# Nanobody mutations against a tetracyclin repressor-like domain protein

The target was the Tetracyclin repressor-like C-terminal domain-containing protein of Halopseudomonas pachastrellae.

Target sequence: MHVVSPSLVSPEQRFAAALKQAQAAGEIRPEVDCDRLARLLQAQVIGLRCFTERATDAAHFVELAEDMGALLATYLTP

Starting nanobody (VHH), numbered sequentially along the chain: QVQLVESGGGLVQAGGSLRLSCAASGSVHPFAIWGWYRQAPGKQRELVAAIVVGDVAAYADSVKGRFTLSRDNAKNTVYLQMNSLKPEDTAVYYCNVRFRDSYWGQGTQVTVSS

Co-folded model of the target and the binder:
């Protein structure tokens, strides 16, 4: 099976673009490297997807997603 | 502040389908968790399904294979497609959005008759 990307922009690049827009709007601290944060976010999304494929309890999924969100929140403007 | 409006509830016969919608007013953070919960009379509120960025979703065992949660970021809305409904699915369904703060909708009644 051939995987054909309908876009020249990867999911990670889409995250980075969204994060840079949020940063420009003052929602993310100006010293944050949004490309690095996008890679972290992509790793978390991949991890969550893998987690759900292994017959994960939905409540544990929400707990994990909350913890991941809390870690990401350290990058936001207080 | 975020306000959530659920819609799509109603009365349906067992085996039927309903589609619930939850539209958010205002900006919802990309890291937010969107969830559907339900509460039947005399029972505790329980998680039905949740979805996060990247469209990763998880479901309670009781609804897996019958319910599908999807998200439309352009409309700031999530949808819960409920197929093969059973009387035990009867409950008030609540939309929830959380990131730092937690916001709840007013709920929409789903009644499944036998």
């Amino acid at each position: 099976m051939h995987v054909v990307s309908p876009s020249l922009v990867s999911p990670e690049q889409r995250f980075a673009a969204a994060l840079k827009q949020a940063q420009a709007a003052g929602e993310i601290r100006p010293e944050v490297d949004c490309d690095r944060l996008a890679r972290l976010l992509q790793a978390q999304v991949i991890g969550l997807r893998c987690f759900t494929e292994r017959a994960t309890d939905a409540a544990h999924f929400v707990e994990l997603a909350e913890d991941m969100g809390a870690l990401l929140a350290t990058y936001l403007t207080p | 502040q975020v306000q959530l409006v659920e819609s799509g509830g109603g009365l349906v016969q067992a085996g039927g389908s309903l589609r619930l919608s939850c539209a958010a007013s205002g900006s919802v953070h990309p890291f937010a968790i969107w969830g559907w919960y339900r509460q039947a009379p005399g029972k505790q509120r329980e998680l039905v399904a949740a979805i996060v960025v990247g469209d990763v979703a998880a479901y309670a065992d009781s609804v897996k294979g019958r319910f599908t949660l999807s998200r439309d970021n352009a409309k700031n809305t999530v949808y819960l497609q409920m197929n093969s409904l059973k009387p035990e699915d009867t409950a008030v369904y609540y939309c929830n959005v959380r990131f730092r703060d937690s916001y709840w909708g007013q709920g929409t009644q789903v009644t499944v008759s036998s």

All structures here were modelled rather than measured, so every effect on binding is a prediction.

## The CDR loops along the target's helices

Introducing R100I into the binder left its predicted affinity about the same. Arg100, in CDR3, only grazed the target's Ala73 and Leu76, and isoleucine kept just a faint touch on Ala73. Neither side chain seemed to contribute much here, and the starting nanobody remained the working design.

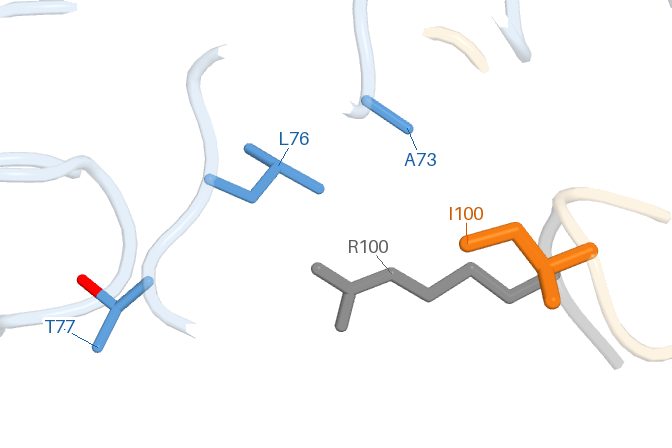
R100I near the target's Ala73, Leu76 and Thr77, with the old side chain in gray, the new one in orange and target residues in blue. Only one of the repeated predictions is pictured each time, with dashes for its possible hydrogen bonds; the text follows the consensus of the predictions, so the two can differ.

The V53A variant was classed as affinity-neutral in the prediction. Val53 in CDR2 lay against the target's Phe15 and Leu41, while the shorter alanine reached only Phe15. The Leu41 contact was apparently dispensable, but removing it brought no gain, so valine stayed.

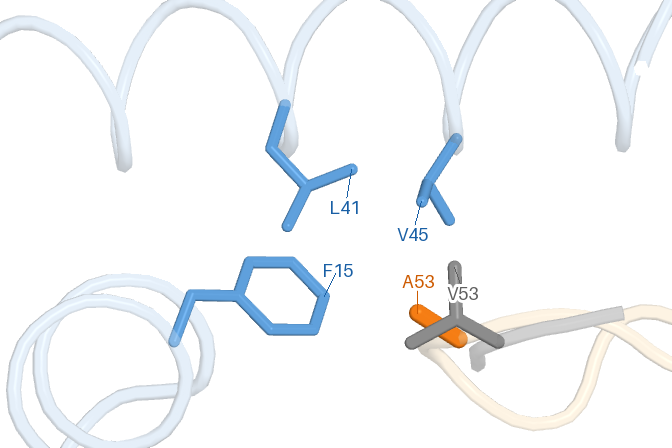
V53A with the target's Phe15, Leu41 and Val45.

Carrying I33P, the binder formed a weaker modelled interaction than the working design did. Ile33 in CDR1 rested on the target's Ala65 and Glu66. Proline kept both and added Val62, but the binder's Phe31 lost its contact with the target's Leu19. Proline restricts the backbone and lacks an amide hydrogen, so it may have shifted the loop. It was not kept.

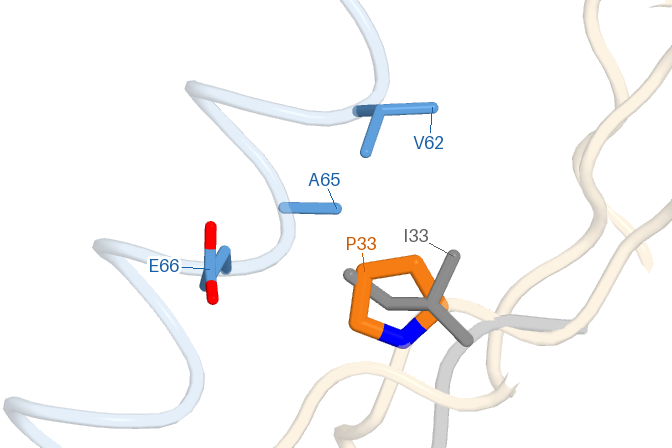
I33P with the target's Val62, Ala65 and Glu66.

Under R98N, the predicted interface became neither stronger nor weaker. Arg98 in CDR3 lay against the target's Glu66 and formed a salt bridge with it, which asparagine replaced with a hydrogen bond. A neutral polar partner seemed to serve this carboxylate about as well as a charged one. The working design retained arginine.

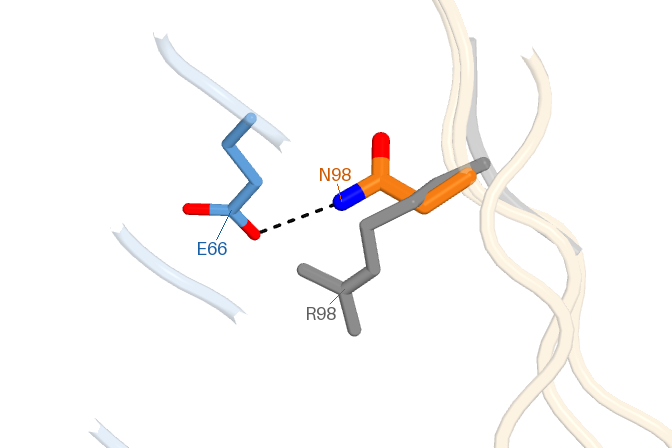
R98N with the target's Glu66.

For the A50L variant, binding was expected to be weaker than the working design's. Ala50 in CDR2 sat against the target's Phe61, and leucine also reached Val62. However, the binder's Ala58 lost contact with the target's own Ala58. The extra bulk may have propped the surfaces apart, and the mutation was dropped.

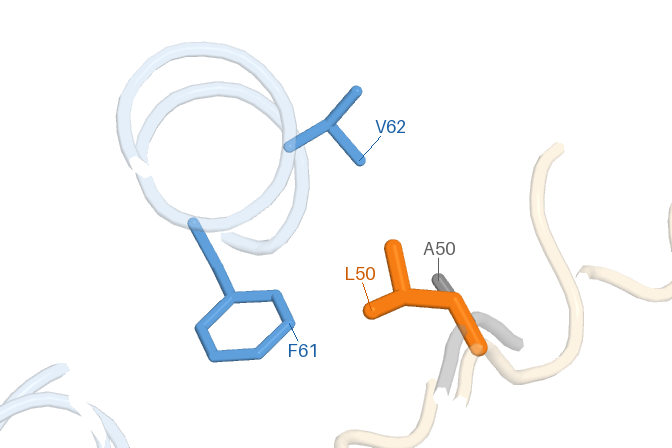
A50L with the target's Phe61 and Val62.

## The hydrophobic surface around the target's Leu41 and Phe61

F31D impaired predicted binding. The ring of Phe31 in CDR1 nestled among the target's Leu19, Leu41 and Leu72, whereas aspartate only brushed Leu41 and Leu72. The binder's His29 also came away from the target's Leu76, and its Phe99 from Gly69 and Ala73. A short, charged side chain probably could neither fill this greasy site nor make up for the water it shed there. Phenylalanine stayed.

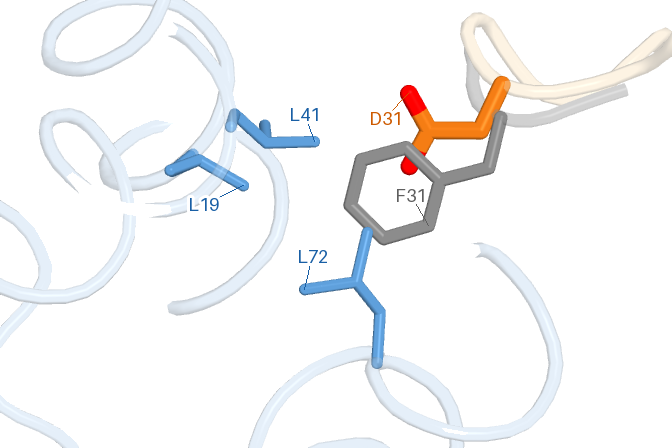
F31D with the target's Leu19, Leu41 and Leu72.

Introducing A50I lowered the binder's computed affinity. Like leucine, isoleucine added the target's Val62 to alanine's contact with Phe61, and again the Ala58 residues of the two chains parted. The binder's Arg98 also stopped packing against the target's Glu66, and its Phe99 against Gly69. With both larger side chains disturbing other contacts, position 50 appeared to have little spare room, and it remained alanine.

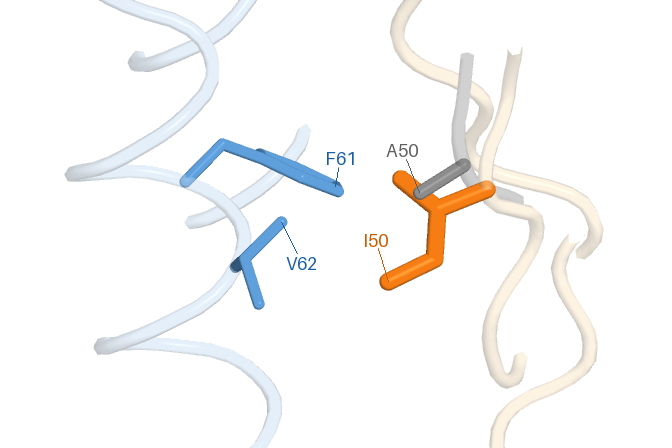
A50I with the target's Phe61 and Val62.

The prediction classed P30I as affinity-enhancing. Pro30 in CDR1 had no stable contact with the target, and isoleucine lightly touched the target's Ala18 and Leu41. Such faint contacts hardly explained the gain on their own, and releasing proline's backbone constraint may also have helped the loop settle. This variant became the working design.

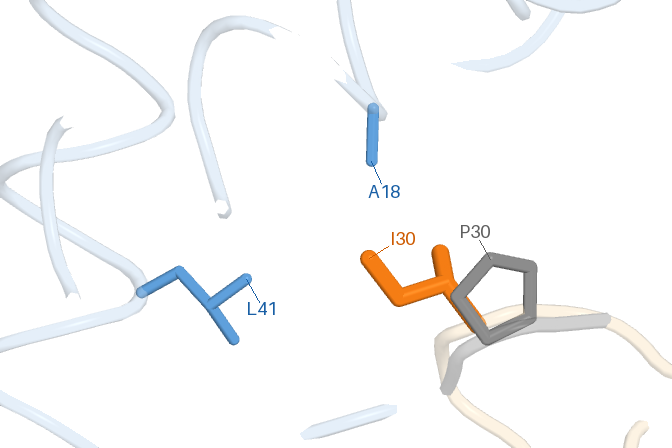
P30I with the target's Ala18 and Leu41.

With F31M, the binder's modelled interaction was weaker than that of the new working design. Methionine kept phenylalanine's contact with the target's Leu72 and picked up Leu76, but gave up Leu19 and Leu41. Together with the aspartate result, this suggested that the site needed a broad, rigid ring as well as hydrophobicity. The mutation was not carried forward.

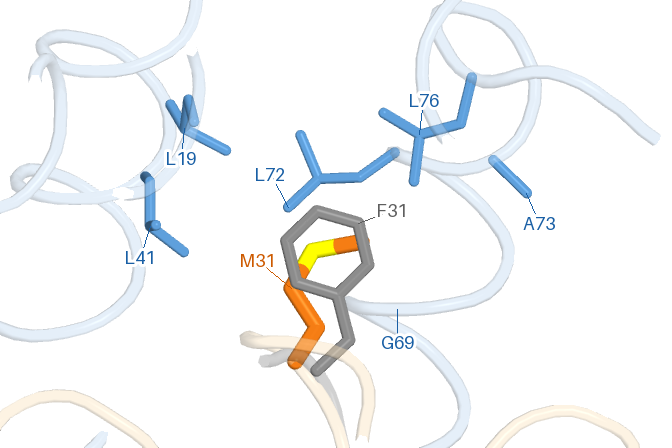
F31M with the target's Leu19, Leu41, Gly69, Leu72, Ala73 and Leu76.

Under A58S, the computed strength of the interface was essentially unchanged. At this CDR2 position, alanine and serine both sat against the target's Ala58 and Phe61. The small hydroxyl seemed to fit without finding a hydrogen-bond partner on the target, and the working design kept alanine.

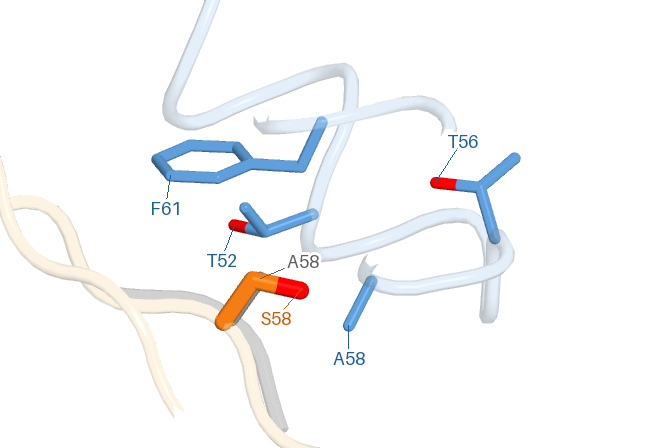
A58S in the binder, with the target's Thr52, Thr56, Ala58 and Phe61.

## The CDR2 turn beside the target's Arg49

For the D55Q variant, predicted binding was weaker than the working design's. Asp55 made no lasting contact with the target, while glutamine formed a hydrogen bond to the target's Arg49. At the same time, the backbone of the binder's Gly54 lost its own bond to that arginine. Trading a backbone bond for one from a flexible side chain may have been a poor exchange, and removing a negative charge near arginine could have added to the cost. Aspartate was retained.

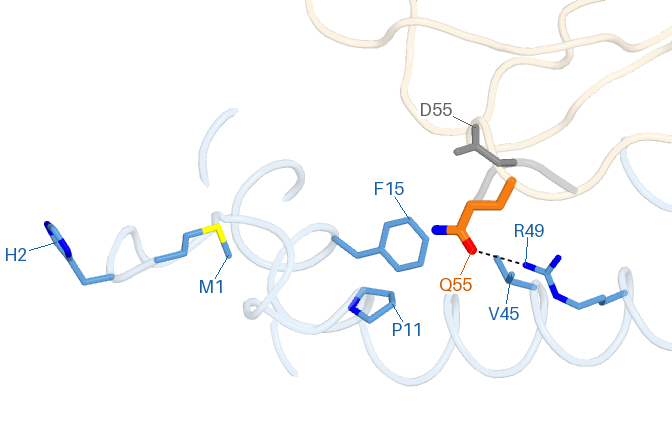
D55Q with the target's Met1, His2, Pro11, Phe15, Val45 and Arg49.

G54N reduced binding in the model. Gly54 used its backbone to hydrogen-bond with the target's Arg49, whereas asparagine had no consistent contact with the target. Glycine permits backbone angles that are harder for other residues, so the turn may have needed it to present that bond. The working design kept Gly54.

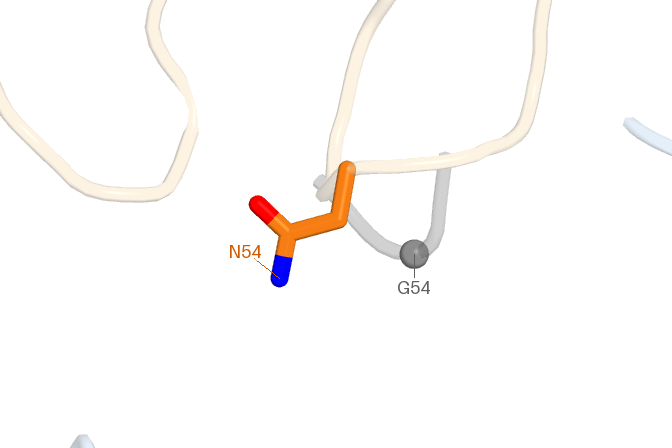
G54N, with the old binder laid onto the new pose and no target residue close enough to be drawn.

## CDR1 and its CDR2 neighbour

Introducing H29F raised the predicted affinity. His29 in CDR1 leaned on the target's Leu76, and phenylalanine spanned both Leu76 and Leu19. Its neighbours adjusted too: the binder's Ile30 gained the target's Phe15, while Phe31 left Leu19 and gained Leu48 and Ala65. A nonpolar ring likely suited these leucines better than the polar imidazole, and by covering Leu19 it may have let Phe31 settle elsewhere. The working design now carried P30I+H29F.

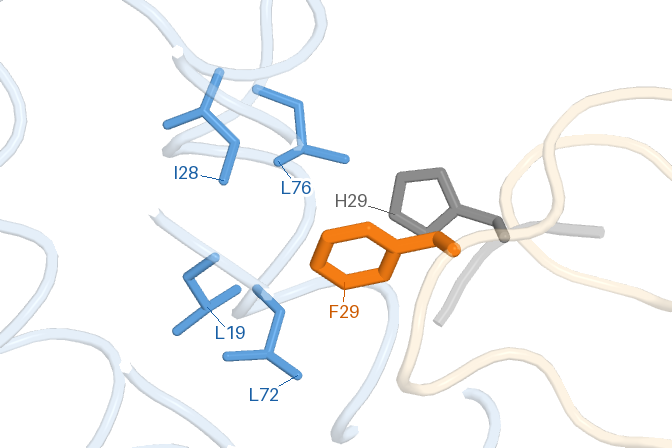
H29F with the target's Leu19, Ile28, Leu72 and Leu76.

The V52A variant came out as affinity-reducing in the prediction. Valine and alanine at this CDR2 position both touched the target's Phe61, so the contact losses lay elsewhere. The binder's Phe29 separated from the target's Leu19, and its Ile30 from Phe15 and Leu41. Valine's bulk may have helped hold CDR1 in its binding position, and it stayed in the design.

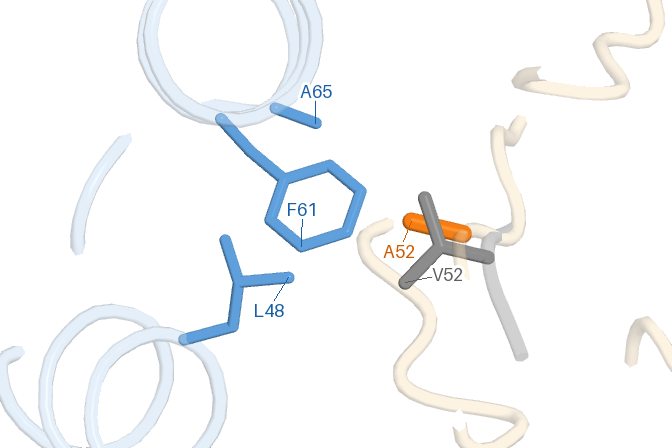
V52A with the target's Leu48, Phe61 and Ala65.

Carrying F31W, the binder formed a stronger modelled interaction than the working design did. By this point, Phe31 in CDR1 sat among the target's Leu41, Leu48, Ala65, Met68, Gly69 and Leu72. Tryptophan occupied the same pocket, extended to Gln44 and Val45, and hydrogen-bonded to the backbone of Ala65. The larger indole probably filled the space more completely, with its NH providing a donor that phenylalanine lacks. Where aspartate and methionine had given up the aromatic ring, tryptophan enlarged it, and the mutation joined the working design.

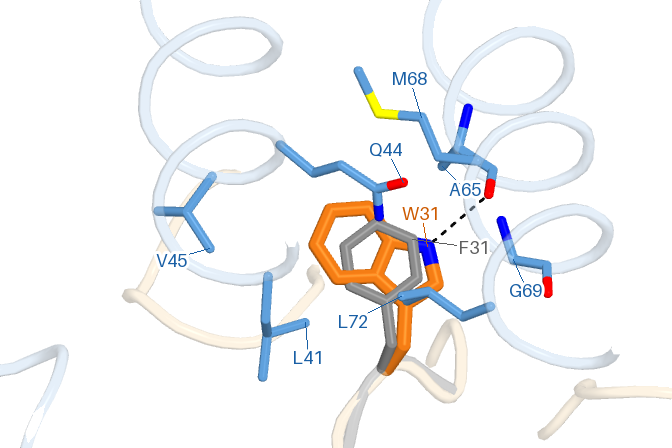
F31W with the target's Leu41, Gln44, Val45, Ala65, Met68, Gly69 and Leu72.

Under I33V, the interface was predicted to be about as strong as before. Valine preserved isoleucine's contacts with the target's Ala65 and Glu66, so the extra carbon seemed unimportant. Unlike proline, valine is branched like isoleucine and has an ordinary backbone, which may be why it was tolerated. Isoleucine was left in place.

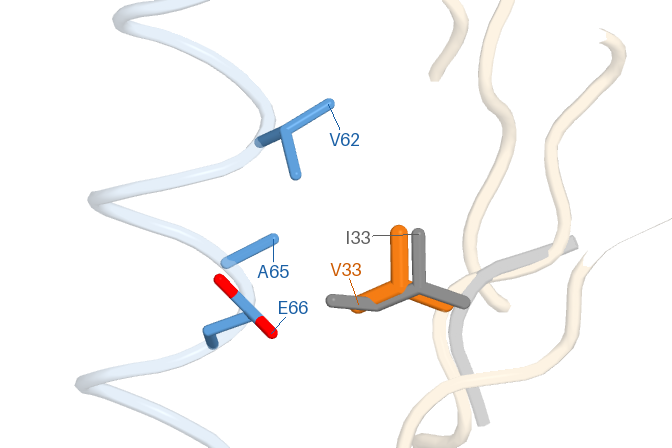
I33V with the target's Val62, Ala65 and Glu66.

## The complete interface

The best design carried H29F+P30I+F31W, all in CDR1. It was predicted to bind far better than the starting nanobody, and its interface was modelled with confidence.

Final sequence: QVQLVESGGGLVQAGGSLRLSCAASGSVFIWAIWGWYRQAPGKQRELVAAIVVGDVAAYADSVKGRFTLSRDNAKNTVYLQMNSLKPEDTAVYYCNVRFRDSYWGQGTQVTVSS

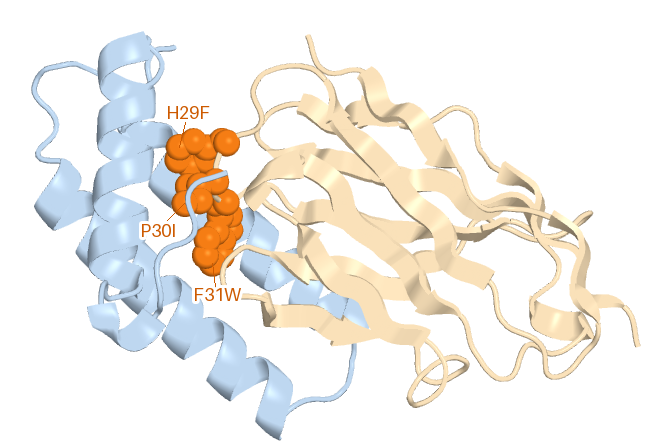
The whole final complex, with the target in pale blue, the binder in pale orange and the side chains that differ from the start as orange spheres.

## What the target wants from a binder

The predictions favored a hydrophobic CDR1 against the target's helices. Binder position 31 did best with tryptophan, which filled the pocket lined by the target's Leu41, Val45, Leu48, Met68 and Leu72 and bonded to the Ala65 backbone. Beside it, phenylalanine at 29 covered the target's Leu19, Leu72 and Leu76, and isoleucine at 30 met Phe15 and Leu41. Position 33 accepted isoleucine or valine.

In CDR2, the models favored a close fit around the target's Phe61, with alanine at binder position 50, valine at 52 and a small residue at 58. They also favored keeping the binder's Gly54 and Asp55, which preserved the backbone bond to the target's Arg49. Position 53 tolerated alanine. In CDR3, arginine or asparagine at 98 could partner the target's Glu66, and position 100 tolerated isoleucine. The binder's Phe99 lay against the target's Gly69, Ala73 and Leu76 but was never varied.

The predictions argued against aspartate or methionine at binder position 31, proline at 33, added bulk at 50, a smaller residue at 52, and changes to the turn at 54 and 55. A new local contact tended not to pay off when it loosened the rest of the interface.